The target was a mannose-6-phosphate isomerase type II C-terminal domain-containing protein from the Terrabacteria group.

Target sequence: MNMYKNSQQETVERPWGNYTVLHQDAGYKVKIIEVNPGSKLSLQLHHKRSEHWVVLSGEAKITRDEEIFVLKPQESIDIPKEAKHRLENPTKVPLSIIEIQNGDYLEEDDIVRFDDIYGRTNS

Starting nanobody, numbered sequentially along the chain: QVQLQESGGGLVQAGGSLRLSCAASGNISIFGPMGWYRQAPGKEREFVAAIFWSGKTFYADSVKGRFTISRDNAKNTVYLQMNSLKPEDTAVYYCASGGPYYWGQGTQVTVSS

Predicted structure:
Amino acid sequence: MNMYKNSQQETVERPWGNYTVLHQDAGYKVKIIEVNPGSKLSLQLHHKRSEHWVVLSGEAKITRDEEIFVLKPQESIDIPKEAKHRLENPTKVPLSIIEIQNGDYLEEDDIVRFDDIYGRTNS
Amino acid sequence: QVQLQESGGGLVQAGGSLRLSCAASGNISIFGPMGWYRQAPGKEREFVAAIFWSGKTFYADSVKGRFTISRDNAKNTVYLQMNSLKPEDTAVYYCASGGPYYWGQGTQVTVSS
Repeated sequence: MNMYKNSQQETVERPWGNYTVLHQDAGYKVKIIEVNPGSKLSLQLHHKRSEHWVVLSGEAKITRDEEIFVLKPQESIDIPKEAKHRLENPTKVPLSIIEIQNGDYLEEDDIVRFDDIYGRTNS
Repeated sequence: QVQLQESGGGLVQAGGSLRLSCAASGNISIFGPMGWYRQAPGKEREFVAAIFWSGKTFYADSVKGRFTISRDNAKNTVYLQMNSLKPEDTAVYYCASGGPYYWGQGTQVTVSS
């Protein structure tokens, strides 16, 4: 049993909150994403992966291409490859989501940022 | 079916301490944030403190430095340590999970002068 590879969890701090990889294997990666009250991630896209987001708690304002969604706990949304998207917490309470990434290439360098208010648009 | 069960409320003199606990049932994910709100007679329910699964905490200004929220993820339990209590802290304290999705029944905290 290879439980040890799945138990290594490191939280990565970001200006908007943090994420932690809960599990990964060939073809998928599962993260918890914690977004501080009033914070938002950059508008971004990925070339080689799709994502599925499930709201655990709080209220999520989600941009997907030209559409805006407001999701509550237990609601979900798919983010196809190449779709521009942004996760926002417009509320005064914490937001948590589960993100399932699917694809053959799931490294963190597969990202294009468009409006990064934190100064990371050229990374 | 009770999803969140608060305990630890009571009567305490000003300057004293109380520790509230909130046990979550197995139907409430350990990965969601948990928090405490309170409601004094004749007032709106107000935010007190919240804690992410990661352990990051947030506090209302009125309690910062006096209250400490913590959680035990293995027990799916959140705590509120309340020190230096004031009569203004008198309220029913509610445990919350999933934003405003789940609330406990509340536990009364009364701080006498």

All structures and effects described here came from computation, and none was measured by experiment.

The first mutant combined K56->S, F58->M and G98->E, and was predicted to bind about as strongly as the starting template. In CDR2, S56 hydrogen-bonded to target N18 instead of N36, while M58 kept the packing on target P37 and P94 but lost N36. In CDR3, E98 added a backbone hydrogen bond to target S57. Gains and losses may have cancelled, and the template stayed unchanged.

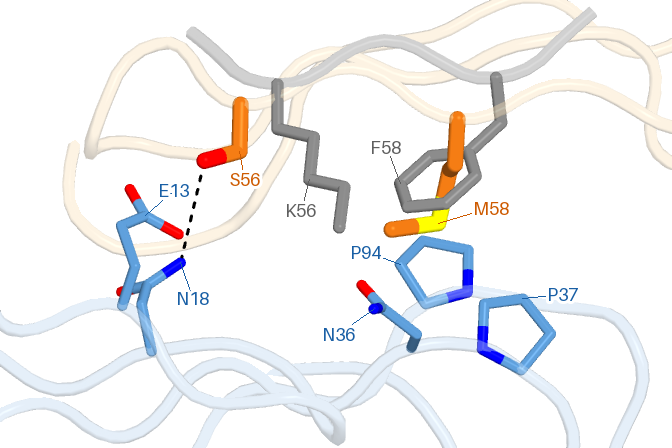
F58->M and K56->S near target N18, N36, P37 and P94, with old side chains gray, new ones orange and target residues blue. Only one of the repeated predictions is pictured each time, with dashes for its possible hydrogen bonds; some don't hold up in repeat predictions, and the text doesn't count them.

Upon the edit S54->T, the complex was predicted to form far less readily. S54 in CDR2 had made both a backbone and a side-chain hydrogen bond with target E34. Threonine retains the hydroxyl, yet the mutant could not be placed reliably on the target, so there were no contacts to explain the loss.

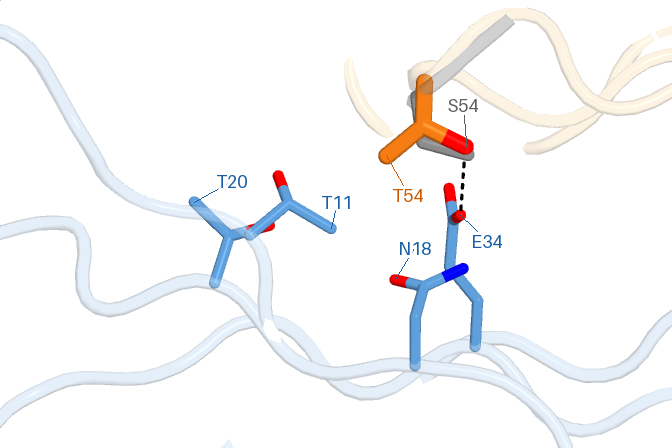
S54->T near target T20 and E34.

The binder bearing S54->N and G98->Y was predicted to fall far short of the template. The edits replaced the serine bonded to target E34 and a glycine that only grazed the target around S57 and G58. Again no trustworthy binding mode emerged, and neither edit could be blamed alone.

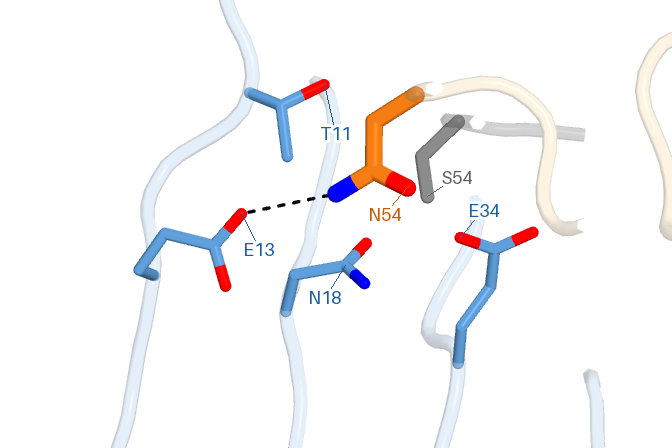
S54->N near target N18 and E34.

Adding F52->I was expected to tighten binding. The smaller CDR2 side chain still packed on target E34 and P94 but let go of V35. The binder shifted, and its F31 left target L22 and I32. These lost contacts did not account for the gain, but the mutant became the template.

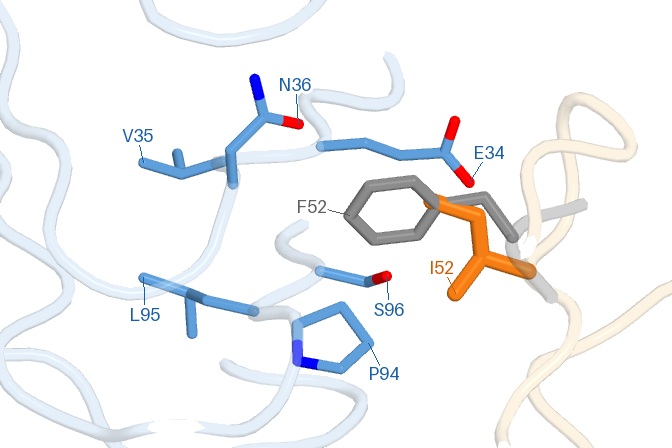
F52->I near target E34, V35 and P94.

The predicted outcome of P33->A, I52->F and S54->T was a gain in binding, and all three were carried forward. In CDR1, A33 made a backbone hydrogen bond to target S57 and packed on P94. As the binder shifted, F52 regained target V35, F31 regained L22 and I32, and Y102 bonded to Q74. T54 kept both bonds to target E34 and also packed on it.

This mutant differed from the earlier S54->T mutant only by P33->A, which was therefore decisive in that background. Proline lacks a backbone NH, so alanine may have helped by supplying one beside target S57.

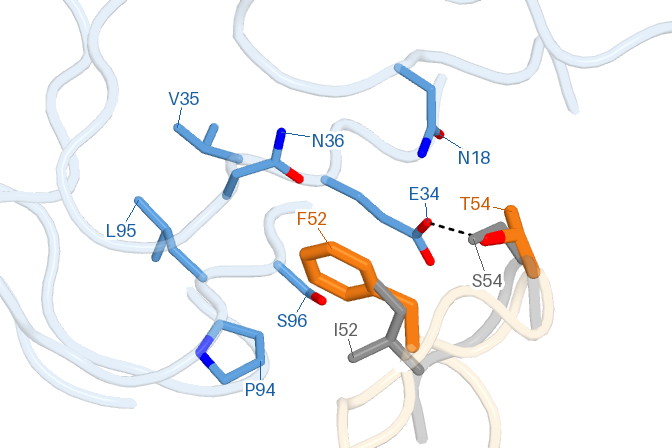
I52->F and S54->T near target E34, V35 and P94.

The next mutant carried T54->R and Y101->G, and was predicted to bind far more weakly than the template. R54 reached target T11 and kept the backbone bond to E34, but lost the side-chain bond despite its complementary charge. G101 gave up the tyrosine's packing on target P73. Either loss could have mattered.

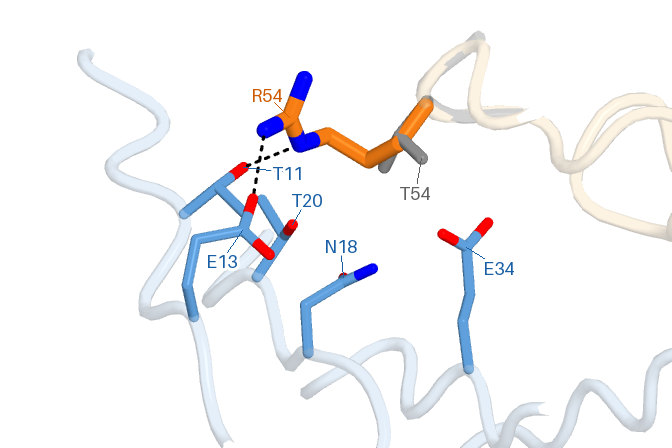
T54->R near target T11 and E34.

With G32->N and G99->K, the modelled complex formed much less readily. Both glycines had only brushed the target, whereas N32 in CDR1 packed on target L56 and S57, and K99 in CDR3 on V93. The added contacts did not explain the loss, though these loops may have needed glycine's small size or backbone freedom.

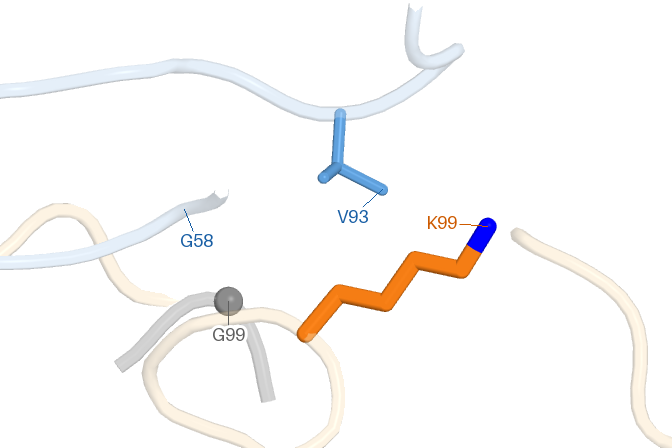
G99->K near target G58 and V93.

The binder bearing M34->K was predicted to perform like the template, and the edit was not kept. Neither side chain at this CDR1 position touched the target consistently. This methionine usually points into the nanobody core, so a lysine could carry a folding cost that a binding prediction would miss.

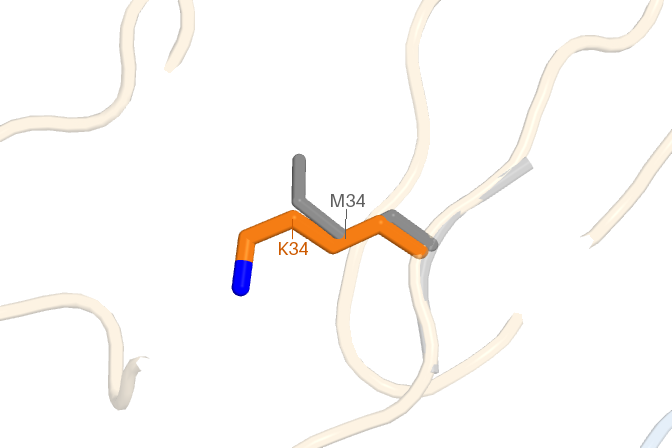
M34->K, with no target residue close enough to be drawn.

Adding F52->L and Y102->W was expected to weaken binding greatly. L52 lost target V35, and W102 in CDR3 packed on target Q74 where the tyrosine had hydrogen-bonded, although Y101 picked up a bond to Q74. Binder A33 also came off target P94. Since isoleucine at 52 had lost V35 and still helped, that contact alone was an unlikely explanation.

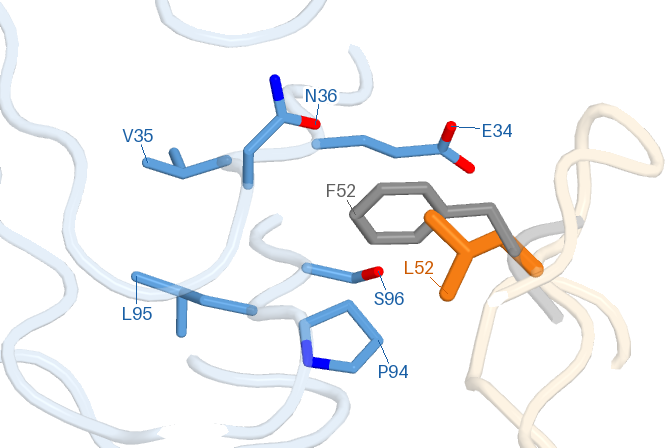
F52->L near target E34, V35 and P94.

The computed outcome of G32->T and Y101->F was a large loss of binding. T32, like the glycine, hardly reached target L56 and S57, while F101 no longer rested on target P73. The tyrosine hydroxyl may have helped to position the ring, but crowding at 32 was also possible.

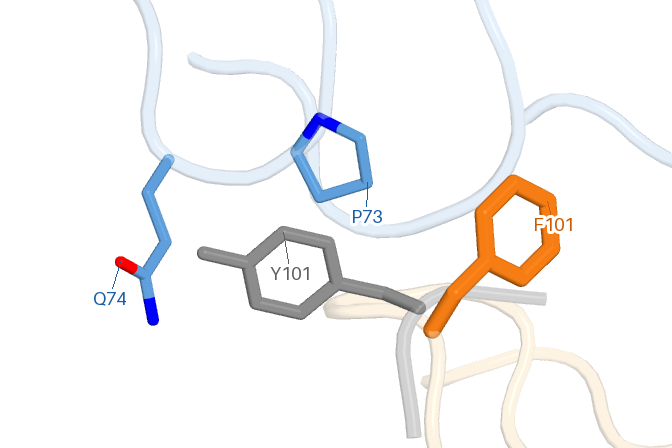
Y101->F near target P73 and Q74.

A mutant with A33->I and F52->R was predicted to bind far more weakly than the template. The edits put a branched side chain and a charge at two positions that had both packed on target P94. That might have disrupted a shared nonpolar contact, but there was no reliable model of the complex to show it.

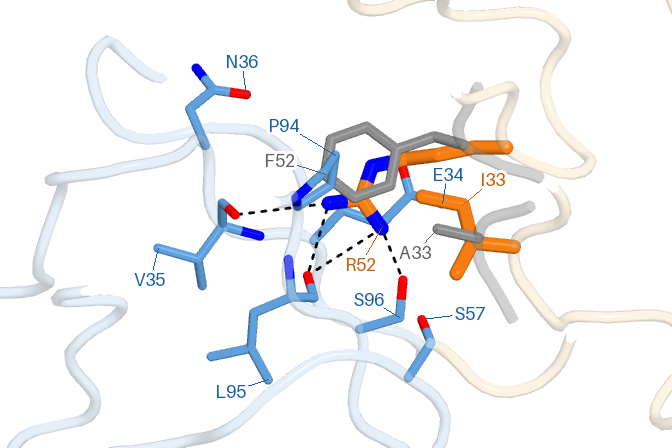
F52->R and A33->I near target E34, S57 and P94.

Upon the edits T54->S and T57->A, the complex was predicted to form more readily, and this mutant became the template. S54 kept both hydrogen bonds to target E34 without the threonine's packing, and neighbouring W53 recovered its contact with target I32. Binder position 57 had no consistent contact before or after. The CDR2 loop may have settled better, but the two edits could not be separated.

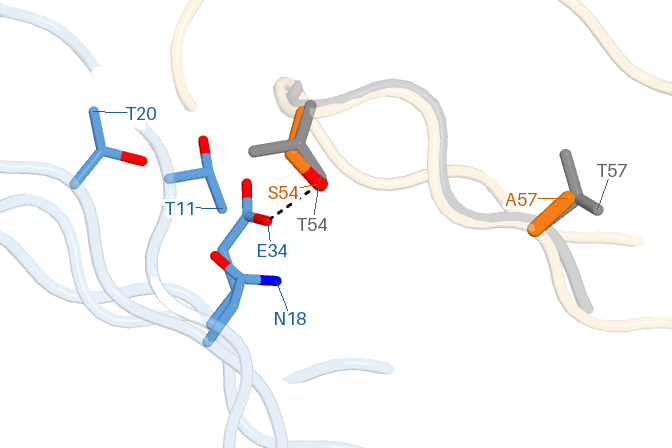
T54->S and T57->A near target T20 and E34.

The binder bearing F52->R alone was predicted to underperform the template by a wide margin. R52 formed a salt bridge with target E34 and a hydrogen bond to N36, but abandoned V35 and P94. Binder A33 also lost target P94, and K56 and F58 both lost N36. The new polar bonds apparently could not replace the nonpolar packing on P94 and the contacts around it.

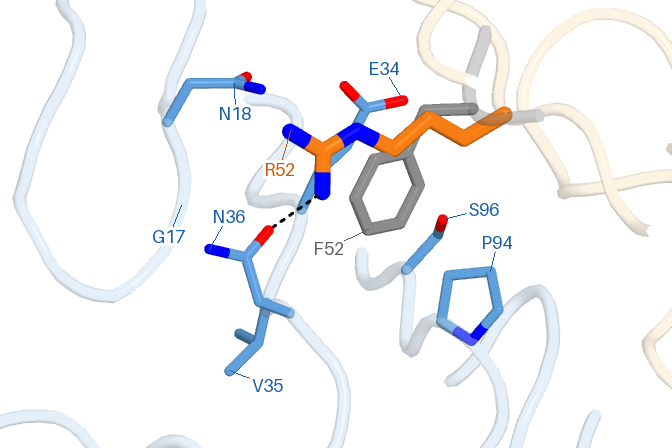
F52->R near target E34, N36 and P94.

Adding G32->Y and A33->Y was expected to make binding much weaker. Y32 packed on target I32 and L56, while Y33 lay against S57 without the alanine's backbone bond or its P94 contact. The binder shifted, pulling F31 off target L22 and I32 and breaking a backbone bond between G98 and target G58. Two rings were probably more than this close-fitting stretch of CDR1 could hold.

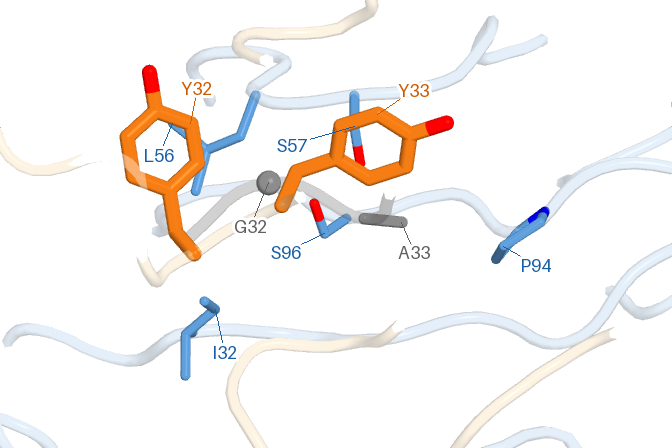
A33->Y and G32->Y near target I32, L56, S57 and P94.

The predicted outcome of G98->Q was a loss of binding. The backbone-to-backbone hydrogen bond with target G58 survived, but binder Y101 lost its bond to target E59 and its packing on K72. The added side chain seemed to act indirectly, by disturbing the rest of CDR3.

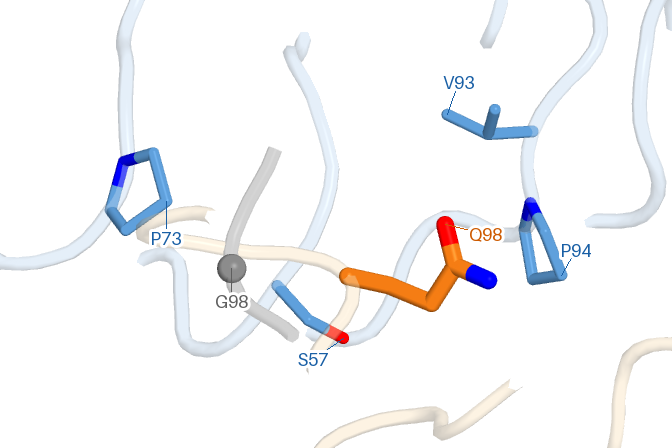
G98->Q near target S57, P73 and P94.

Another mutant combined A50->W, F52->Q and K56->S in CDR2, and was predicted to bind far more weakly than the template. It took up a different position on the target. W50 packed on target P94 as alanine had, but Q52 left E34, V35 and P94 for E13, G17, N18 and N36, and S56 lost the lysine's bond to N36. Both the bulk at 50 and the polarity at 52 could have displaced the binder.

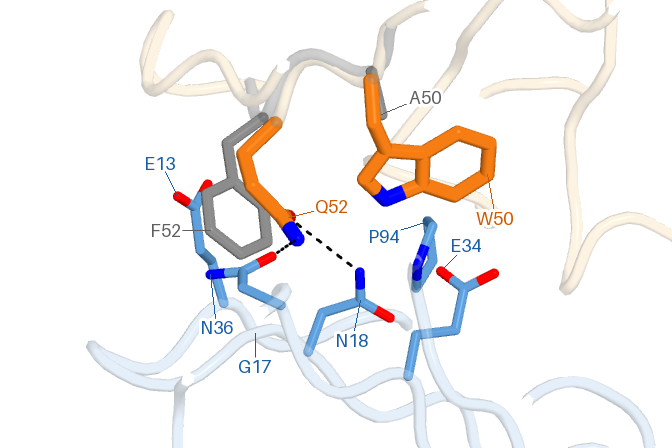
F52->Q and A50->W near target N18, N36 and P94, with the old binder laid onto the new pose.

With S29->D, A33->R and G98->N, the complex was predicted to form far less readily, and no dependable arrangement was found. S29 in CDR1 had only skimmed target L56, but A33 and G98 had made backbone bonds to target S57 and G58. Crowding there was plausible, though no single edit could be held responsible.

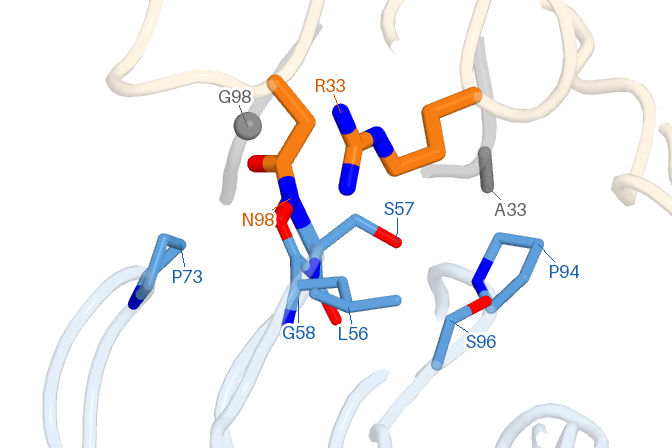
A33->R and G98->N near target S57, G58 and P94.

The binder bearing S29->W was predicted to underperform the template. The indole packed on target L56 and Q74, a surface the serine had scarcely reached. No contact was lost, so the contacts left the decline unexplained.

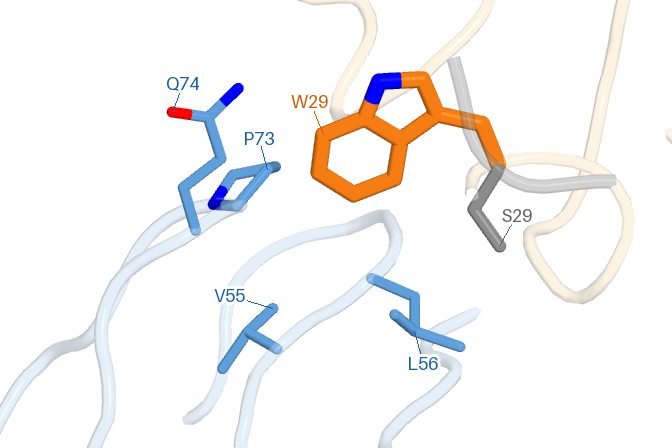
S29->W near target L56 and Q74.

Adding S29->Y was expected to weaken binding. The ring packed on target V54, L56 and Q74, while binder Y101 lost its hydrogen bond to target E59. As tryptophan had also cost binding, aromatic bulk at this edge seemed unhelpful even when it found partners.

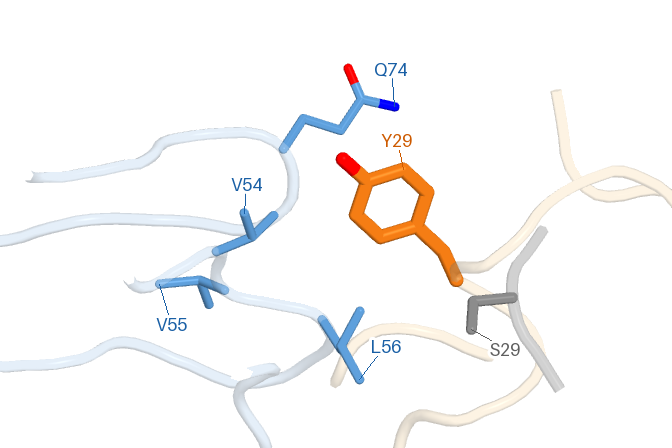
S29->Y near target V54, L56 and Q74.

The best design overall was thus the template obtained with T54->S and T57->A. It differed from the start only by P33->A and T57->A, yet was predicted to bind far better, with a confidently modelled interface.

Final sequence: QVQLQESGGGLVQAGGSLRLSCAASGNISIFGAMGWYRQAPGKEREFVAAIFWSGKAFYADSVKGRFTISRDNAKNTVYLQMNSLKPEDTAVYYCASGGPYYWGQGTQVTVSS

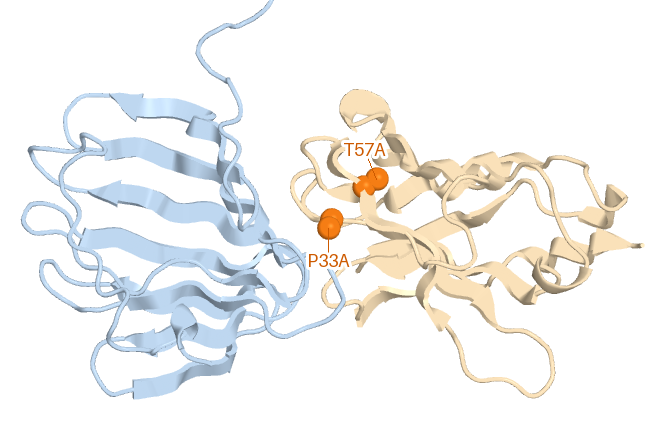
The final complex, with the target pale blue, the binder pale orange and the side chains that differ from the start as orange spheres.

Taken together, the predictions favored a binder that covered target P94 with nonpolar side chains, here A33, A50, F52 and F58, and laid the aromatic F31 and W53 on target L22 and I32. Position 52 suited phenylalanine, or isoleucine in the earlier background, while arginine lost out despite its salt bridge. Target E34 was best met by the backbone of binder 53 and 54 and a small hydroxyl side chain at 54, with K56 bonding to target N36 nearby.

Along target S57 and G58, the predictions favored a close backbone approach, with alanine at binder 33 and glycine at 98, and with Y101 bonding to target E59 and packing on K72 and P73. They argued against aromatics at binder 29 and glutamine at 98. Larger residues at 32, 33 and 99, and replacements for Y101, also looked best avoided, although those were only tried alongside other edits.